# Substitutions in a minibinder for ribosomal protein L7Ae

The target is ribosomal protein L7Ae from Holdemania.

Target sequence: MNNKVSGLLGIAARARKVATGDSVMAAIRQNKAKLVLLCTDCGSNAQKKIQDKCRFYGVDWIVEGTAEELSAVLGQPKRIACAILDEGLARSIQDAVMK

Starting binder sequence: SNPGEKEVLKFVAELEKKRKGYEPRNQQEISVLLIIIAEIVRASPKSARRLLRILRRLRRHMKKYINDPEKLKEKLVEIHDELDKVEDEVDAEQ

Predicted structure:
């Protein structure tokens, strides 16, 4: 995982601006998710379902980091995805991945 | 190959053409549902009969709500949720 992305994700998590687990799908449906982050090693079925939701609801998504890296940054076990709920942080993370 | 799969894909192509007459947001929503349906039938051709029923329902909602984008969205969400269940059932059969 890119060090800038890891830092920004950590900031978002501490600010309570991250949805995880079952809350990711709800955040997408409710237009609260500004960016969805998927791990590189998530299962193909899970990745497909989350991506289909993102496409249907018009939510941007990226693939960054392993499940282990994501779980460590979030301080939560077994996380394969998360949703960034803050528009500014979401843009900063997207900019960091683009470089 | 599978006649049911071919019938589903022909129906998907028909609705993809009709999609262009809808509001831009509904066009994207419909396109995603059609992609999902095509992917399911390719992975599990035995789902064709169920997918044909879903496609007929999708076509009916498109016709009925062409001038009501918000109501159309509600019906498309219902179909999306049903397709999630179909995908889960197909995955469980693997």
């Amino acid at each position: 995982m890119n060090n800038k992305v890891s830092g920004l994700l950590g900031i978002a998590a501490r600010a309570r601006k991250v949805a995880t687990g079952d809350s990711v799908m709800a955040a997408i449906r409710q237009n609260k998710a500004k960016l969805v982050l998927l791990c590189t090693d998530c299962g193909s079925n899970a990745q497909k379902k989350i991506q289909d939701k993102c496409r249907f609801y018009g939510v941007d998504w990226i693939v960054e980091g392993t499940a282990e890296e994501l779980s460590a940054v979030l301080g939560q076990p077994k996380r394969i995805a998360c949703a960034i709920l803050d528009e500014g942080l979401a843009r900063s993370i997207q900019d960091a991945v683009m470089k | 190959s599978n006649p049911g799969e071919k019938e589903v894909l022909k129906f998907v192509a028909e609705l993809e053409k009709k999609r262009k007459g809808y509001e831009p947001r509904n066009q994207q929503e419909i396109s995603v549902l059609l992609i999902i349906i095509a992917e399911i039938v390719r992975a599990s051709p035995k789902s064709a009969r169920r997918l044909l029923r879903i496609l007929r329902r999708l076509r009916r909602h498109m016709k009925k709500y062409i001038n009501d984008p918000e109501k159309l969205k509600e019906k498309l969400v219902e179909i999306h949720d049903e397709l999630d269940k179909v995908e889960d059932e197909v995955d469980a059969e693997q």

All structures and outcomes here are computed predictions, not laboratory measurements.

## 1. What does Ile36His do in the binder's second helix?

Predicted binding is reduced, so the starting design remains the parent sequence. Ile36 rests against the target's Asp52, whereas the histidine mutant cannot be placed on the target with confidence. A compact, nonpolar side chain may fit here better than a polar ring.

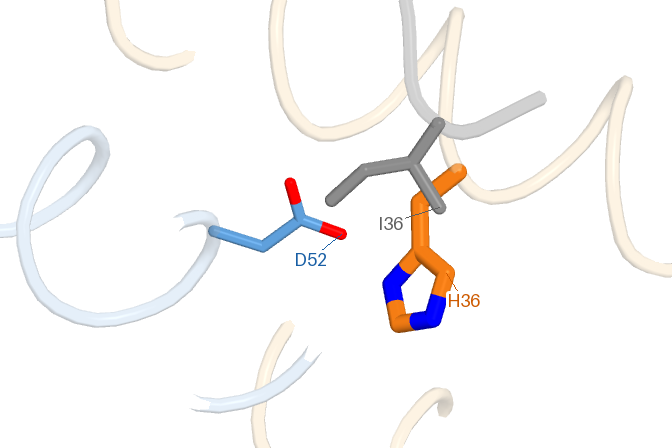
Ile36His is shown near target Asp52, with the old side chain in gray, the new one in orange and the target in blue. These views use one predicted model apiece and draw its polar contacts as dashes; the description keeps to bonds found in a majority of the models.

## 2. How does Glu87His fare in the fourth helix?

This mutant comes out behind in the prediction and is dropped. Glu87 forms a salt bridge with target Lys48, though it also lies near the like charge of target Asp52. Histidine only leans against the lysine, and its rigid ring may suit this charged patch less well than a flexible polar chain.

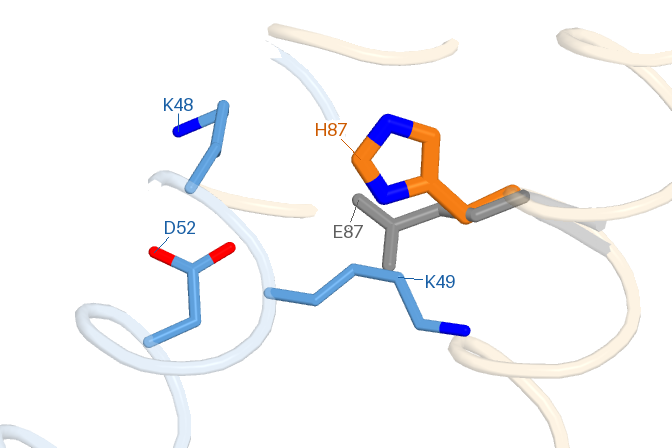
Glu87His is shown with target Lys48, Lys49 and Asp52.

## 3. What follows from Val32Ala in the second helix?

Predicted binding is improved, and the mutant becomes the parent sequence. Valine and alanine both touch target Arg55 and Phe56. Keeping those partners with a smaller side chain suggests that space is tight and that alanine lets the helix settle more comfortably.

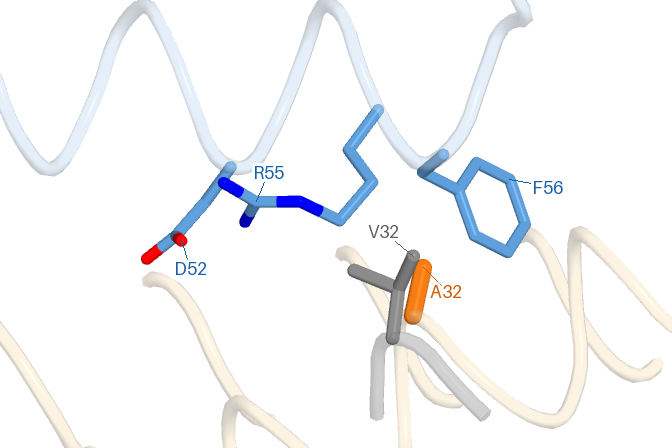
Val32Ala appears beside target Asp52, Arg55 and Phe56.

## 4. What is the effect of Asp81Thr in the fourth helix?

The modelled interaction gets weaker, so Asp81 stays. The aspartate makes a salt bridge with target Arg29, while neutral threonine finds no lasting contact. A bridge appears between binder Asp91 and target Lys49, but apparently does not compensate.

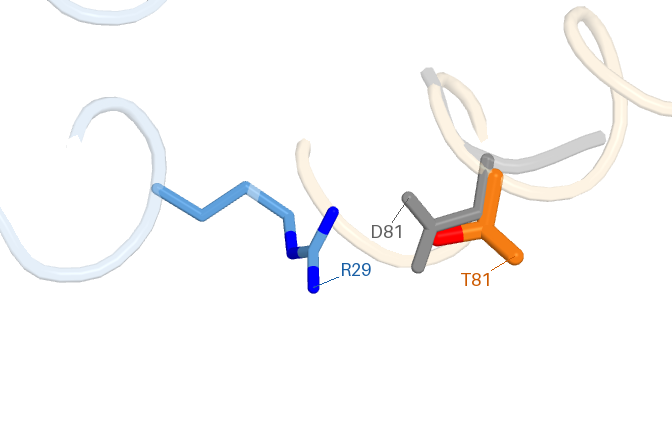
Asp81Thr is drawn with target Arg29.

## 5. How does Ala32Gln compare with the parent sequence?

It is predicted to bind far worse, and Ala32 is kept. Alanine sits against target Arg55 and Phe56, but with glutamine no reliable arrangement of the complex emerges. The order of alanine, then valine, then glutamine points to a size limit.

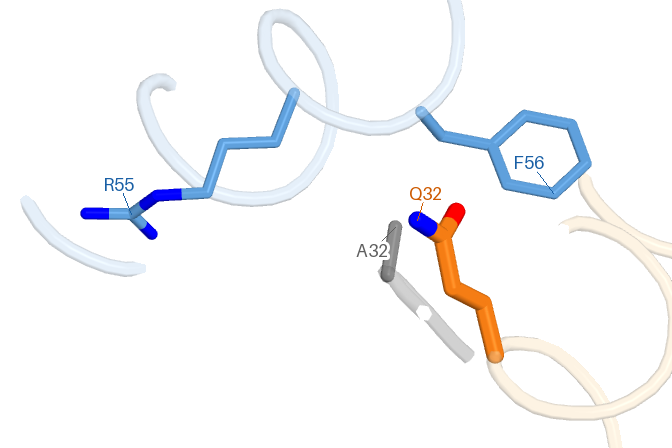
Ala32Gln is shown with target Arg55 and Phe56.

## 6. What happens with Glu87Gln?

Predicted binding is essentially unchanged, and the parent sequence keeps Glu87. The salt bridge to target Lys48 dwindles to a glancing contact, but the like-charge encounter with target Asp52 also disappears. These effects may cancel, suggesting that glutamate's shape and polarity matter more here than its charge.

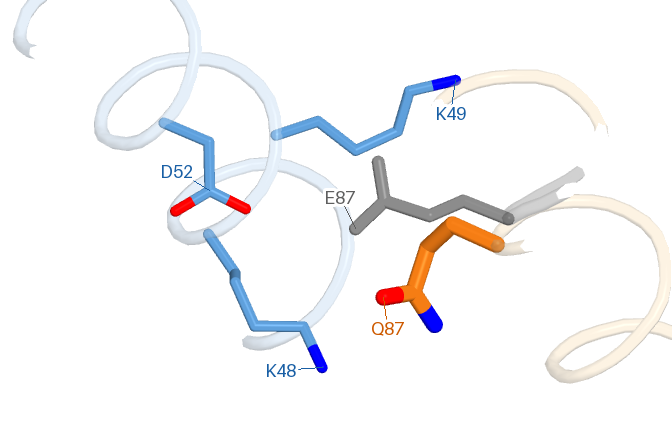
Glu87Gln appears with target Lys48, Lys49 and Asp52.

## 7. What does an aromatic ring do in Asp81Phe?

The substitution is predicted to be damaging and is not kept. Phenylalanine lies against target Arg29 but cannot reproduce aspartate's salt bridge. With both a small polar and a large nonpolar replacement falling behind, the negative charge seems to be what counts.

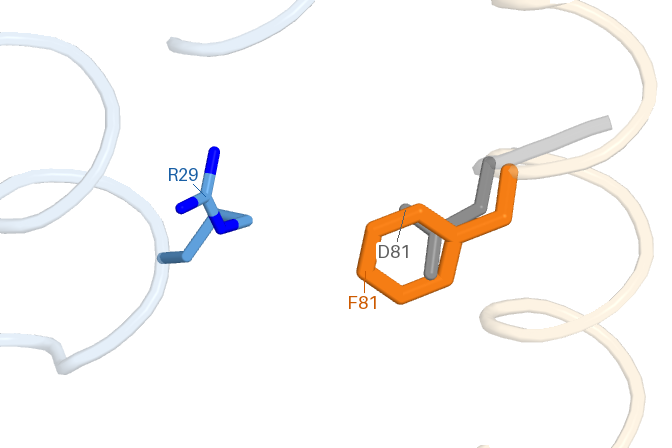
Asp81Phe is drawn beside target Arg29.

## 8. How does Asp84Glu fare in the fourth helix?

It comes out ahead in the prediction and joins Ala32 in the parent sequence. Both acids form a salt bridge with target Lys53, and glutamate's extra methylene may allow a more relaxed geometry. Further along the helix, binder Asp91 gains a bridge to target Lys49.

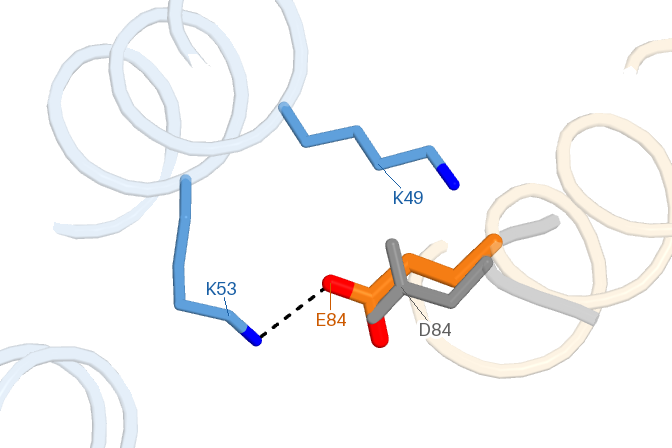
Asp84Glu is shown with target Lys49 and Lys53.

## 9. What does Leu76Tyr do in the same helix?

The modelled interaction gets much weaker, so Leu76 stays. Leucine presses against the ring of target Phe56, while the tyrosine mutant's placement is uncertain. The larger, hydroxyl-bearing ring probably fits poorly in this nonpolar contact.

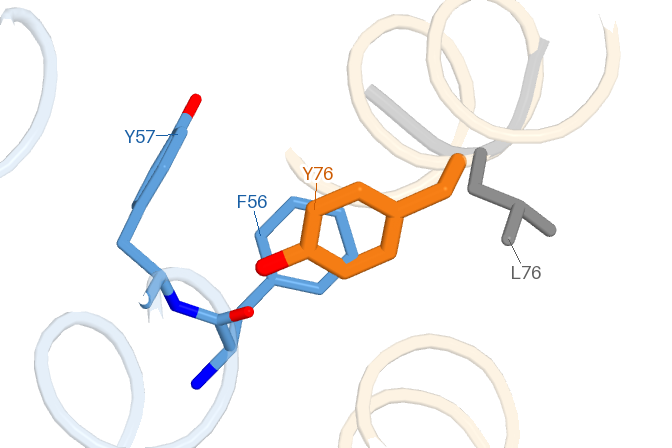
The Leu76Tyr mutant is overlaid on the parent sequence's pose, with target Phe56 and Tyr57.

## 10. What comes of Glu87Leu?

Predicted binding is sharply reduced, and the mutant is set aside. Glutamate pairs with target Lys48, but leucine yields no dependable model of the complex. Since neutral glutamine is tolerated, the likely problem is a branched, hydrophobic group among charged neighbours.

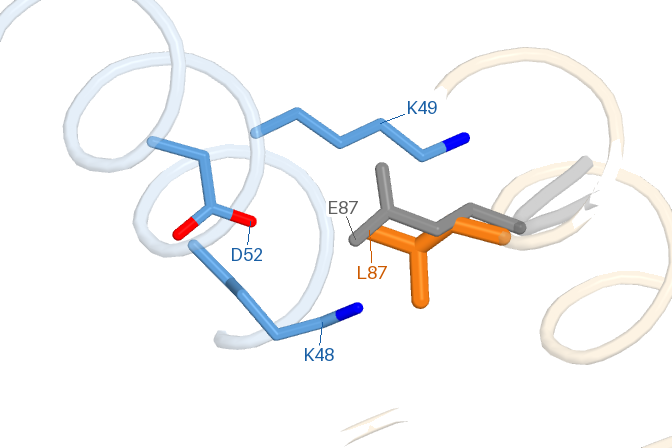
The Glu87Leu mutant is overlaid on the parent sequence's pose, with target Lys48, Lys49 and Asp52.

## 11. What is the effect of Glu39Asp in the second helix?

This substitution is predicted to be advantageous and is carried forward. In the parent sequence, Glu39 touches target Lys48 without the salt bridge it made in the starting design. Aspartate keeps the contact and forms that bridge, which plausibly explains the gain. Both acids lie near the negative charge of target Asp52.

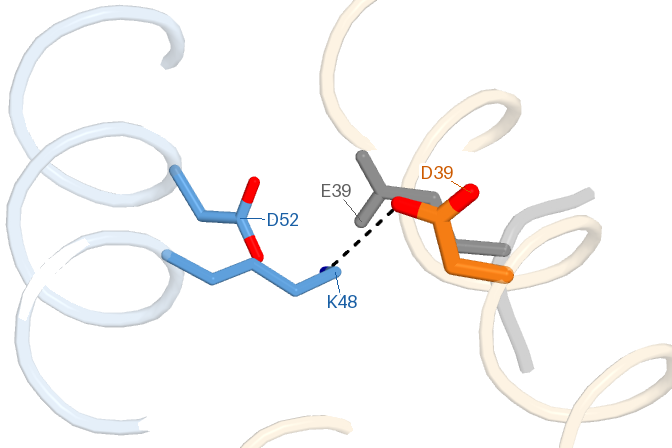
Glu39Asp appears with target Lys48 and Asp52.

## 12. How does Glu29Ile fare, earlier in that helix?

The mutant falls far behind in the prediction, so Glu29 remains. Glutamate lies against target Phe56, whereas isoleucine leaves the binder without a trustworthy position on the target. Even beside an aromatic ring, this site may need an unbranched chain with a polar tip.

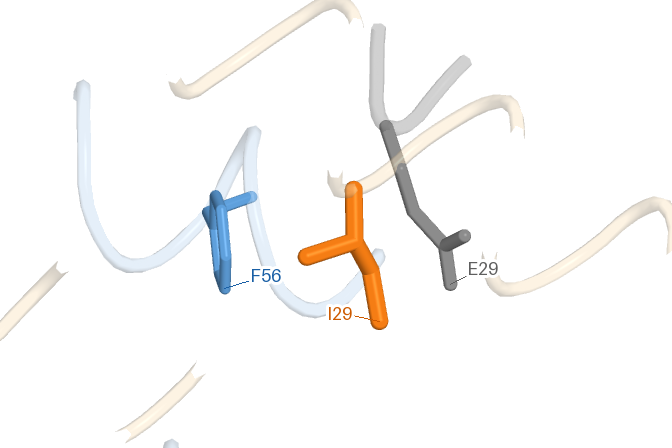
Glu29Ile is drawn with target Phe56.

## 13. What does Asp91Ser do near the binder's C-terminus?

It is predicted to be tolerated, with no clear gain, so the parent sequence retains Asp91. Serine gives up the salt bridge to target Lys49 and makes no persistent contact of its own. That bridge therefore seems to add little, perhaps because binder Asp88 also pairs with the lysine.

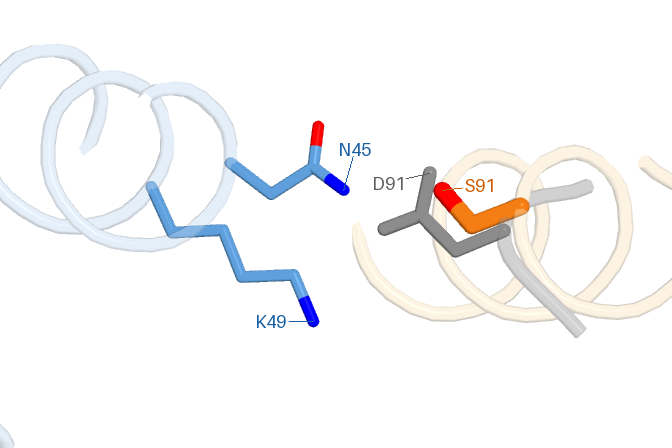
Asp91Ser is shown with target Asn45 and Lys49.

## 14. What follows from Val77Leu in the fourth helix?

This mutant is predicted to bind much worse and is discarded. Both side chains contact target Phe56, but other contacts shift. The hydrogen bond from binder Gln28 moves from the backbone of target Arg55 to that of Phe56, and binder Asp91 loses its bridge to target Lys49. Given the Asp91Ser result, that loss alone is an unlikely cause; the longer leucine may instead nudge the binder out of position.

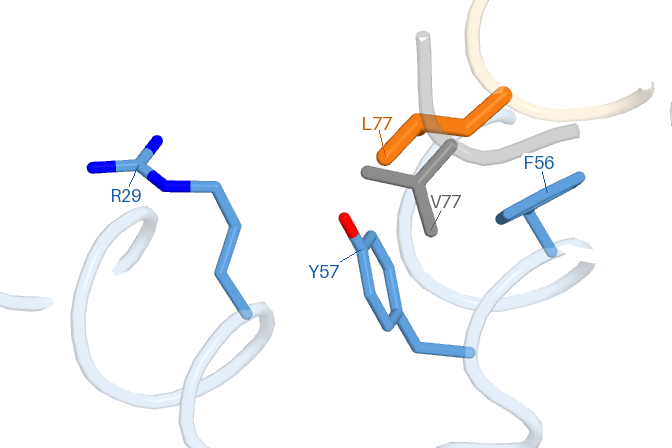
Val77Leu appears with target Arg29, Phe56 and Tyr57.

## 15. What happens with His80Trp, one turn further on?

Predicted binding is reduced, and His80 stays. Histidine rests on target Lys53 and Phe56, and tryptophan keeps both while also reaching target Asp52. The contacts alone do not explain the decline, though the larger ring may crowd the interface.

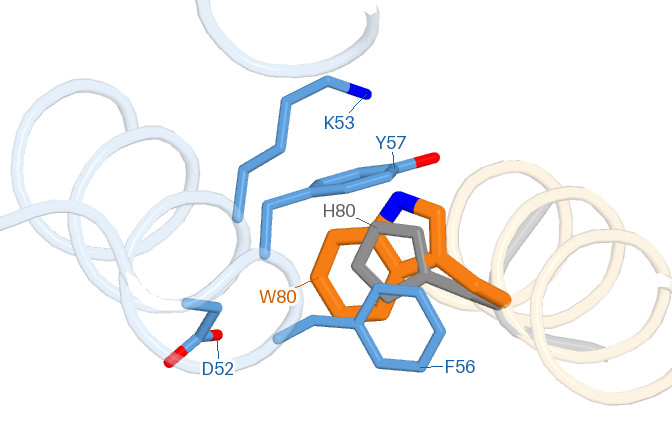
His80Trp is drawn with target Asp52, Lys53, Phe56 and Tyr57.

## 16. What does a positive charge do in Ile36Arg?

The modelled interaction becomes far weaker, so Ile36 is retained. Isoleucine touches target Asp52, and although arginine could in principle pair with that acid, no well-defined complex results. As with histidine, a bulkier, more polar side chain seems to fit poorly.

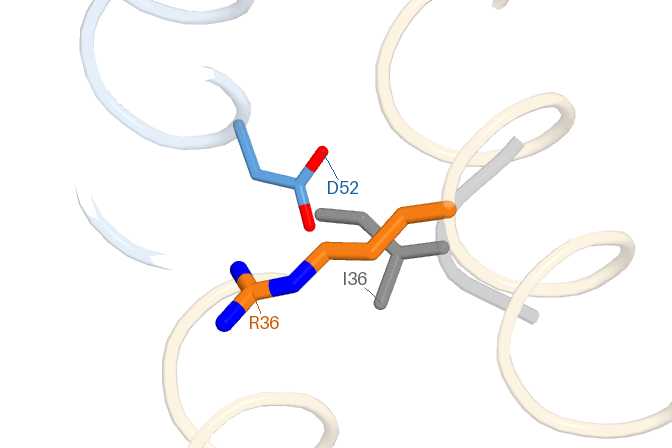
Ile36Arg is shown beside target Asp52.

## 17. How does Glu29Gln compare with the parent sequence?

The two come out about level in the prediction, and Glu29 is kept. Glutamine lies against target Phe56 just as glutamate does. Set beside the isoleucine result, this suggests that shape and polarity matter here while charge is optional.

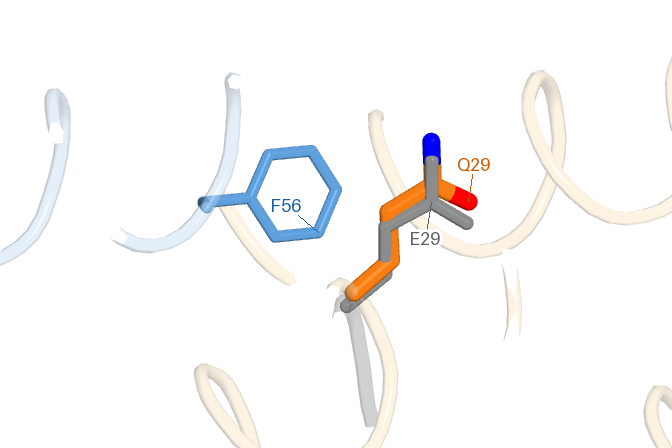
Glu29Gln appears with target Phe56.

## What the predictions favor

The best design combines Val32Ala, Glu39Asp and Asp84Glu. It is predicted to bind far better than the starting design, and its interface is modelled with confidence.

Final binder sequence: SNPGEKEVLKFVAELEKKRKGYEPRNQQEISALLIIIADIVRASPKSARRLLRILRRLRRHMKKYINDPEKLKEKLVEIHDELEKVEDEVDAEQ

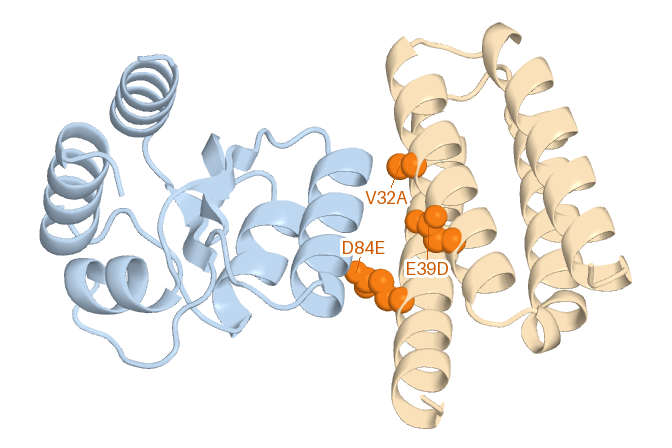
The final complex shows the target in pale blue and the binder in pale orange, with the side chains changed by Val32Ala, Glu39Asp and Asp84Glu as orange spheres.

The predictions favor a close fit around target Phe56, supplied by binder Glu29, Ala32, Leu33, Leu76, Val77 and His80. In the binder, position 32 does best with a very small side chain, 76 and 77 with leucine and valine, and 80 with the modest ring of histidine. Position 29 accepts glutamate or glutamine, while 36 favors nonpolar isoleucine even though it faces target Asp52.

Around this core, they favor binder acids that reach the target's basic residues: Asp39 to Lys48, Asp81 to Arg29 and Glu84 to Lys53. Length matters, with the shorter acid preferred at 39 and the longer at 84. Binder position 87 takes glutamate or glutamine, and the charge at 91 appears dispensable. Binder Gln28, Leu33 and Asp88 also make contacts, but their alternatives are untested.

The changes to avoid in the binder, according to the predictions, are added bulk at 32, 76, 77 or 80, large polar residues at 36, branched hydrophobic residues at 29 or 87, histidine at 87, and loss of the acid at 81.